# Reshaping a minibinder for a DUF6252 family protein

The target was a DUF6252 family protein from Flavobacteriaceae.

Target sequence: MFLIITAILLLSCEKDEELTSINGDGTGGFSCILNGTIMNPSGGGIGGNKTCRINYISEEEVYFFLVGFTSDQFGFSGVDAVVYFGDLDNFEGRTFNLTGNGNNQENYGSVIKGSYDEEGSNYSTDSIYNGTLEILHYDRENYTVSGTFEFEAVNELGEVITISDGRFDSRLGY

Starting binder: MLSLLKDHPGVLKDALGRQALRRFKNGLPKVPEEKREEAIERFKEFVKEYVKENKGKGDDDQPSLEEIYKKVKAILKGQ

Predicted starting complex, target first:
Amino acid sequence: MFLIITAILLLSCEKDEELTSINGDGTGGFSCILNGTIMNPSGGGIGGNKTCRINYISEEEVYFFLVGFTSDQFGFSGVDAVVYFGDLDNFEGRTFNLTGNGNNQENYGSVIKGSYDEEGSNYSTDSIYNGTLEILHYDRENYTVSGTFEFEAVNELGEVITISDGRFDSRLGY
Amino acid sequence: MLSLLKDHPGVLKDALGRQALRRFKNGLPKVPEEKREEAIERFKEFVKEYVKENKGKGDDDQPSLEEIYKKVKAILKGQ
Repeated sequence: MFLIITAILLLSCEKDEELTSINGDGTGGFSCILNGTIMNPSGGGIGGNKTCRINYISEEEVYFFLVGFTSDQFGFSGVDAVVYFGDLDNFEGRTFNLTGNGNNQENYGSVIKGSYDEEGSNYSTDSIYNGTLEILHYDRENYTVSGTFEFEAVNELGEVITISDGRFDSRLGY
Repeated sequence: MLSLLKDHPGVLKDALGRQALRRFKNGLPKVPEEKREEAIERFKEFVKEYVKENKGKGDDDQPSLEEIYKKVKAILKGQ
């Protein structure tokens, strides 16, 4: 009797986390699986805990798409993906390879887990540990974007983190 | 070196802040060694101002990625 009640309470706590839907209209939100655990936006940042934006970088003559969010469900974690593309008319339906580590118009995924100033807290994709990001829907009239991402990333200690079932369905910020 | 954000941990809860830090860290080894400490101190000041100016602002009211990257680039160039 007592063990059954305890198990029910533990199960209820675990149901606080669900992967978000990809509705295609900006209403689904953000989520992913970090090393087998569902991660959703939570906690506060300076300007919130989510970002989804396209910006043109005039000096580089390229569009830049940033999607990412922060969670403090299991300590501090931040996940981001960045892709570069040349034409808004050829963005929807694209799949991008996340193989870089954040320079010179490289597409990449990254994870920060714990303090950024601690050794080993910063994970990035590279040519060995990598993945993809796909744009499923892009609505220029209503400023929404949806899609998926997944990747492996590695820190300077050689430790690997896995992001799977990543998704976004959000209004684009400025 | 890795304690750049000890006094401003909130910047890591913001995707723009994370991208600024990544650009700075990736560029810092290319700065002449004798100028690296100055670049670090200027980046710390940038972070301090970023936190102060952007606290409470929504995604639509924050600076653009281009503005962020230009500021980080200027810091790395000593400008």

All structures and binding outcomes here were computed, not measured.

## Helix 2 and the loop before helix 4

The first mutant put leucine in place of the binder's Arg18 and histidine in place of Gln62. The prediction was strongly destabilizing for binding. On helix 2, Arg18 had formed a salt bridge with target Asp80 and a hydrogen bond with target Thr70, which a leucine side chain cannot do. The mutant could not be placed reliably, so this explanation was only an inference.

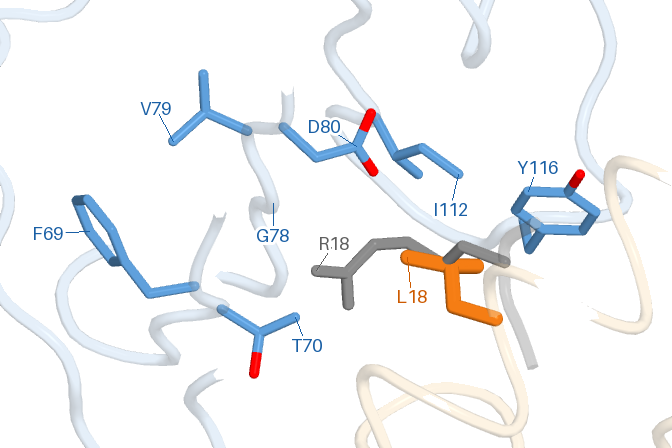
Leucine (orange) in place of binder Arg18 (gray), with target residues including Thr70, Asp80 and Ile112 in blue. Each close-up shows one of several predicted models, with close polar atoms joined by dashes; the description keeps to bonds found in a majority of the models.

With glutamine in place of Arg18 and phenylalanine in place of Leu21, the binder was predicted to grip far worse. Again, no trustworthy complex emerged. Glutamine can form hydrogen bonds but has no charge to pair with target Asp80, though replacing Leu21, which had rested on target Tyr116, may also have mattered.

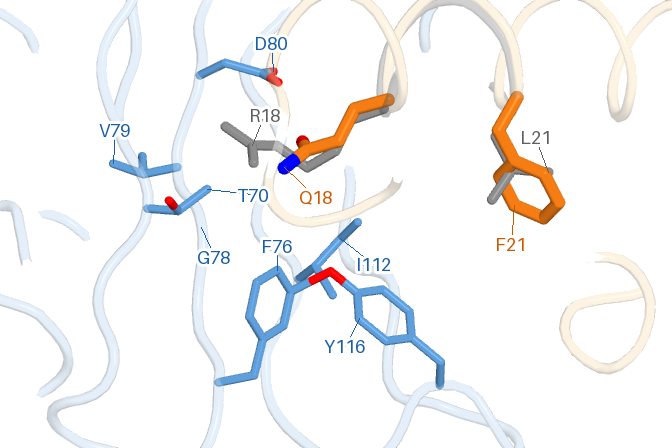
Glutamine in place of Arg18 and phenylalanine in place of Leu21, with target Thr70, Asp80 and Tyr116.

Following a change to phenylalanine in place of Leu21 and leucine in place of Gln62, modelled binding was stronger. Gln62 had only grazed the target, whereas leucine settled against target Ile46 and Gly47, a plausible home for a nonpolar side chain. Position 21 lost its contact with target Tyr116, while binder Pro9 gained one. Neither change could be credited alone, and both entered the parent sequence, the design on which subsequent mutants were built.

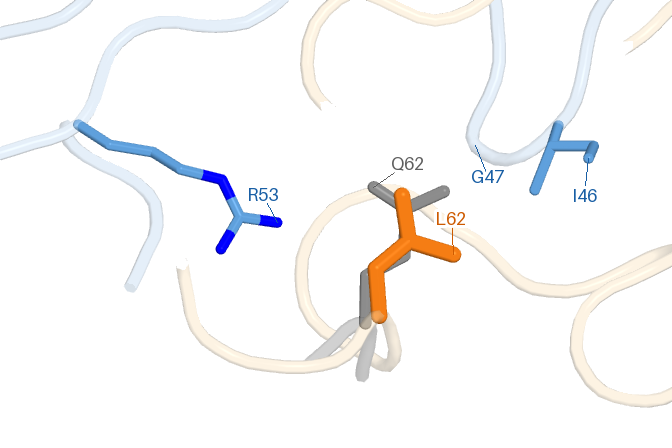
Leucine in place of Gln62, with target Ile46, Gly47 and Arg53.

## The amino terminus and the start of helix 2

The mutant with glutamate in place of Leu2 and histidine in place of Gln19 behaved much like the parent sequence in the predictions and was not kept. Position 2 traded target Ile112, Tyr116 and Ser121 for Asp117. Histidine preserved glutamine's hydrogen bond to target Tyr108 and leaned on target Phe64 instead of Leu66, suggesting that it could fill a similar role.

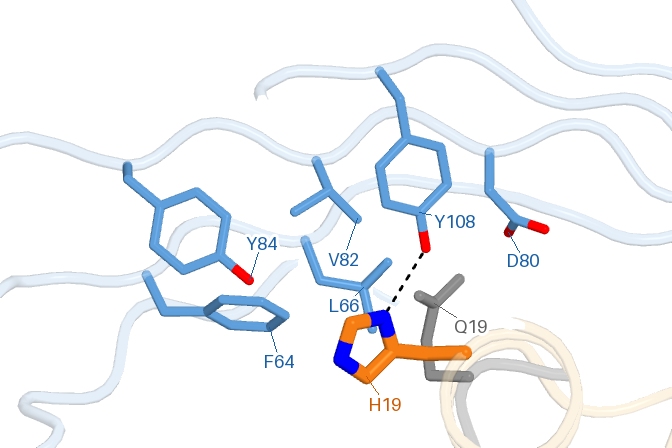
Histidine in place of Gln19, with target Phe64, Leu66 and Tyr108.

Tryptophan in place of Asp14, with leucine in place of Arg18, was expected to weaken the complex greatly. Asp14 had touched target Ile46, but the new contacts were too uncertain to read. Tryptophan's bulk may have contributed, although loss of the arginine was the feature shared with the earlier steep declines.

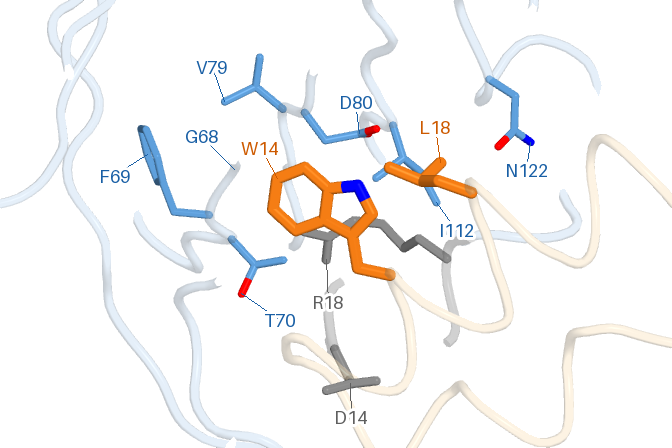
Leucine in place of Arg18 and tryptophan in place of Asp14, with target Phe69, Thr70 and Asp80.

## The start of helix 4

Isoleucine in place of Leu65 was computed to be beneficial. Both side chains lay against target Asn55 and Phe64, but isoleucine reached target Ile57 instead of Leu66, and its backbone gained a hydrogen bond to Asn55. Branching nearer the backbone perhaps fitted this largely nonpolar surface better, even though binder Pro63 lost its hydrogen bond to target Arg53. The change joined the parent sequence.

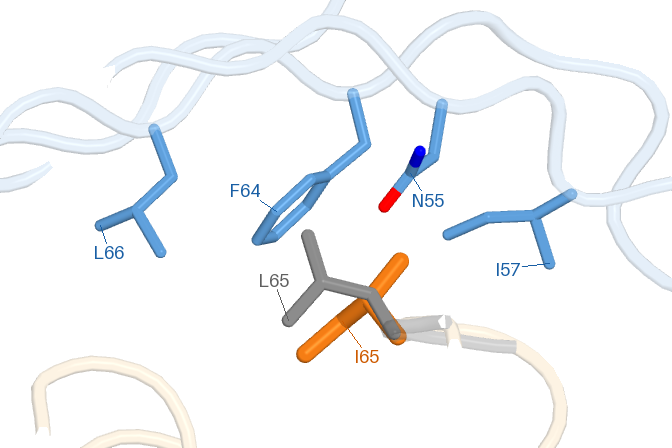
Isoleucine in place of Leu65, with target Asn55, Ile57, Phe64 and Leu66.

## Around the target's Phe76 and Tyr116

For glutamate in place of both Leu12 and Arg18, the computed verdict was severely destabilizing for binding. Leu12 had nestled against target Phe76 and Tyr116. No dependable structure was obtained, but the old arrangement would have put one negative charge against those rings and another beside target Asp80, both probably unfavorable.

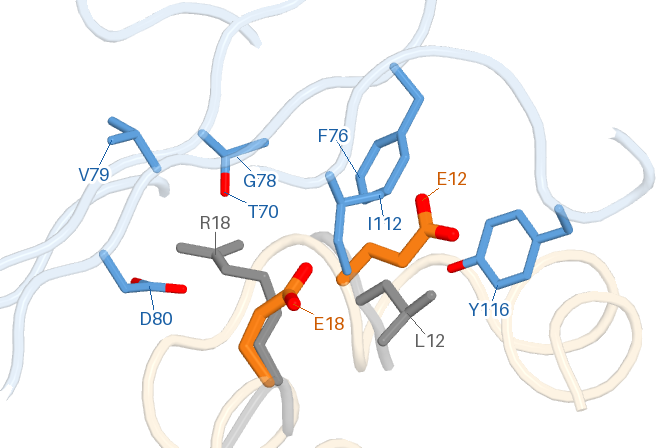
Glutamate in place of Arg18 and Leu12, overlaid on the parent sequence's pose, with target Phe76, Asp80 and Tyr116.

With valine in place of Leu12, the predicted grip was about the same, and the parent sequence stood. Valine still met target Phe76 and Tyr116 and added Ile112, while binder Leu2 and Ser3 lost some contacts. A smaller nonpolar side chain apparently sufficed.

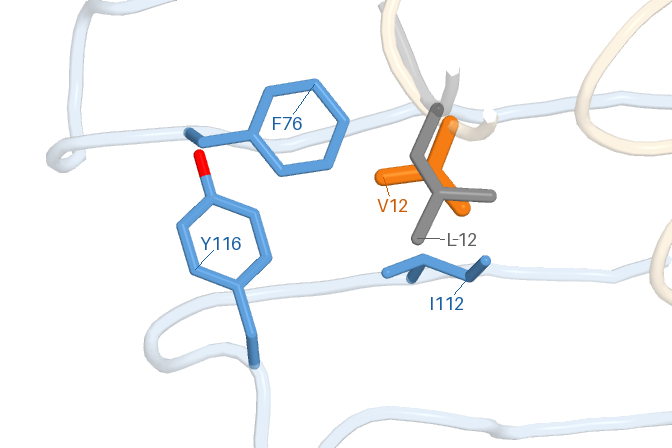
Valine in place of Leu12, with target Phe76, Ile112 and Tyr116.

## Helix 4 beside the target's short helix

Following a change to phenylalanine in place of Glu66, the binder was predicted to bind more weakly. Glutamate had hydrogen-bonded to target Ser58 and to the backbone of target Ser58 and Glu59. Phenylalanine kept only the contact with target Ile57, and binder Arg23 also lost its salt bridge to target Glu60. Nonpolar packing seemed a poor substitute for those polar links.

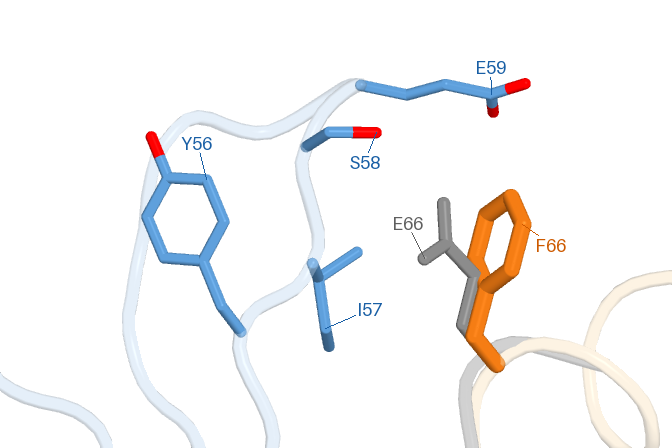
Phenylalanine in place of Glu66, with target Ile57, Ser58 and Glu59.

The mutant with asparagine in place of Ser3 and isoleucine in place of Glu66 was modelled as a compromised binder. Isoleucine touched target Asn55 and Ile57 but lacked glutamate's hydrogen bonds, echoing the phenylalanine result. However, position 3 also lost its backbone hydrogen bond to target Tyr116 as the amino-terminal contacts shifted, so the cause was not isolated.

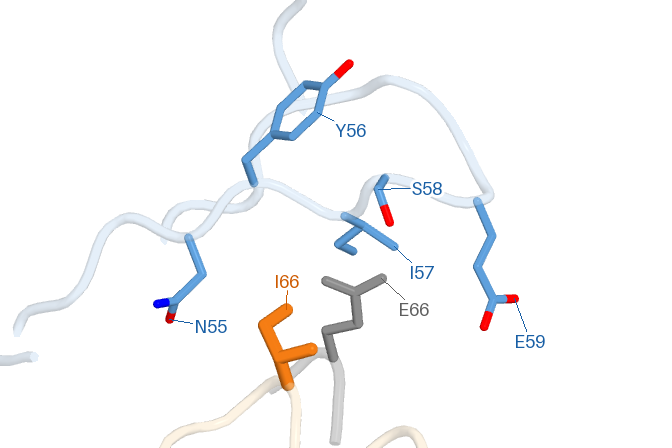
Isoleucine in place of Glu66, with target Asn55, Ile57 and Ser58.

## The far end of helix 2

Glutamate in place of Lys25 was expected to leave the complex about as stable as before, and was not adopted. Lysine had merely brushed target Asn122 and Glu156, while glutamate hydrogen-bonded to Asn122. A bond at the edge of an interface competes with water, which may explain why it added little.

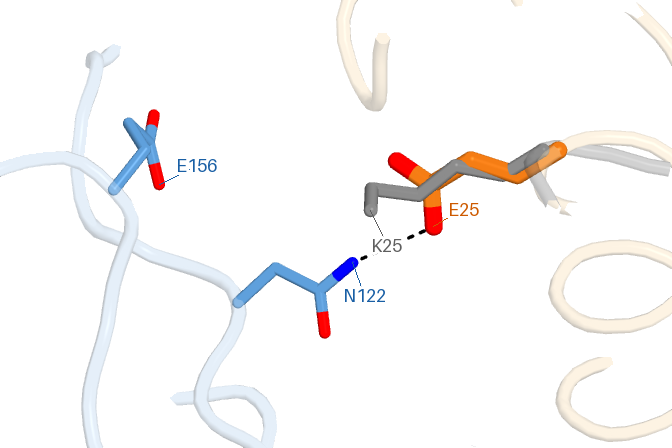
Glutamate in place of Lys25, with target Asn122 and Glu156.

## The target's glycine-rich loop

Asparagine in place of Asp14, with phenylalanine in place of Tyr69, received a favorable prediction. Asparagine kept the contact with target Ile46 and added a hydrogen bond to the backbone of target Gly47, possibly because its amide can donate hydrogen bonds, unlike aspartate. Phenylalanine covered target Ile57 and Phe64 as tyrosine had. Their contributions were not separated, and both passed into the parent sequence.

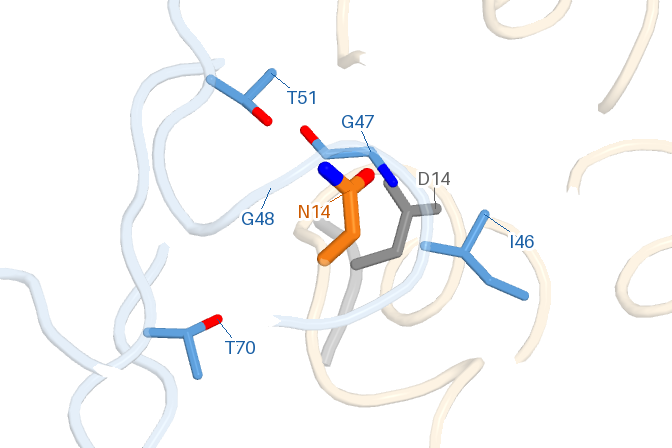
Asparagine in place of Asp14, with target Ile46, Gly47 and Gly48.

Threonine in place of Val51, with glycine in place of Leu62, was predicted to be destabilizing for binding. Threonine still touched target Ile46, but glycine had no side chain to lay over target Ile46 and Gly47, and binder Asn14 lost its bond to Gly47. Lost packing or a more flexible loop could explain the decline, as could added polarity at position 51.

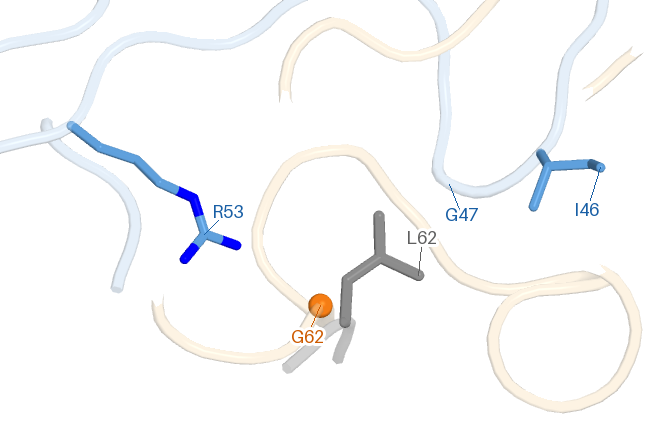
Glycine in place of Leu62, with target Ile46, Gly47 and Arg53.

## Across the target's strands

With isoleucine in place of Leu16 and glutamate in place of Arg22, the modelled grip was about the same, and neither change was kept. Isoleucine stayed against target Arg53 and added Thr51. Glutamate lost arginine's contact with target Tyr108 but still hydrogen-bonded to target Asn122, suggesting that a positive charge was dispensable here.

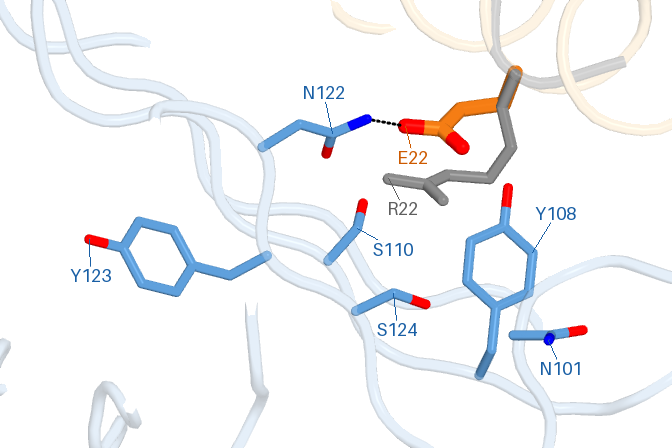
Glutamate in place of Arg22, with target Tyr108 and Asn122.

Following a change to glutamine in place of Asn26 and tryptophan in place of Asp59, computed binding was weaker. Glutamine retained the hydrogen bond to the backbone of target Asn101 but left Asn103. Tryptophan spread over target residues including Phe30, Cys52 and Arg171, yet gave up aspartate's salt bridge to target Arg53 and hydrogen bonds to target Thr51 and Gly47. The broader packing probably failed to repay those losses, though the changes were only tested together.

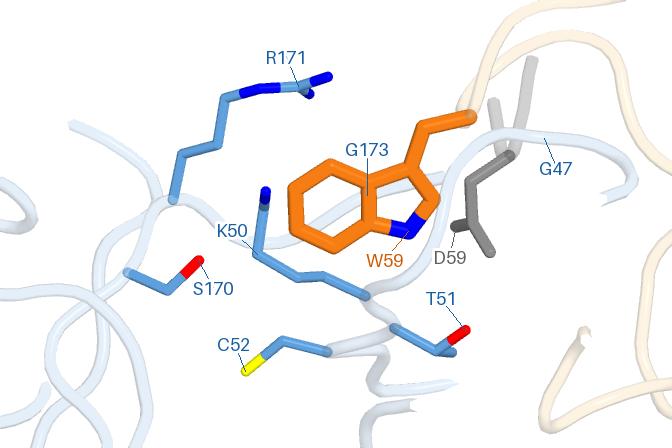
Tryptophan in place of Asp59, with target Thr51, Cys52, Arg171 and Gly173.

## The whole interface

The best design carried asparagine in place of Asp14, phenylalanine in place of Leu21, leucine in place of Gln62, isoleucine in place of Leu65 and phenylalanine in place of Tyr69. It was predicted to bind far better than the starting binder, with a confidently modelled interface.

Final binder: MLSLLKDHPGVLKNALGRQAFRRFKNGLPKVPEEKREEAIERFKEFVKEYVKENKGKGDDDLPSIEEIFKKVKAILKGQ

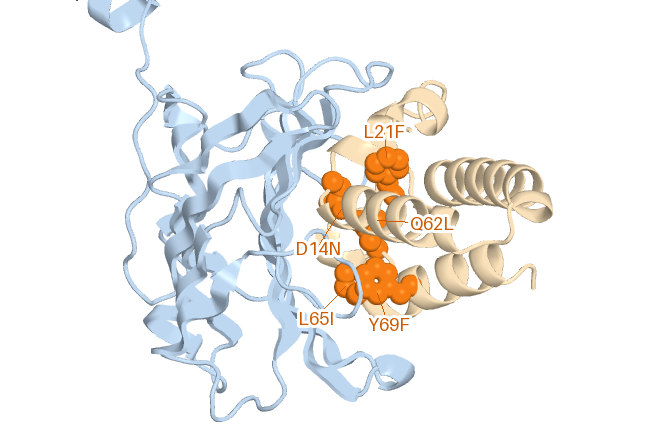
The final complex, with the target pale blue, the binder pale orange and side chains that differ from the start as orange spheres.

The predictions favored keeping the binder's charged anchors: above all Arg18 against target Asp80 and Thr70, then Glu66 at target Ser58, and probably Asp59 at target Arg53. Around these, they favored nonpolar side chains, with leucine or valine at position 12 on target Phe76 and Tyr116, leucine at 62 on target Ile46, and isoleucine at 65 and phenylalanine at 69 near target Phe64. Asparagine at 14 appeared to suit the backbone of target Gly47, while binder positions 2, 16, 19, 22 and 25 tolerated the alternatives tried.

The predictions disfavored mutants that replaced Arg18, removed the side chain at position 62, or exchanged a hydrogen-bonded acidic residue for hydrophobic bulk.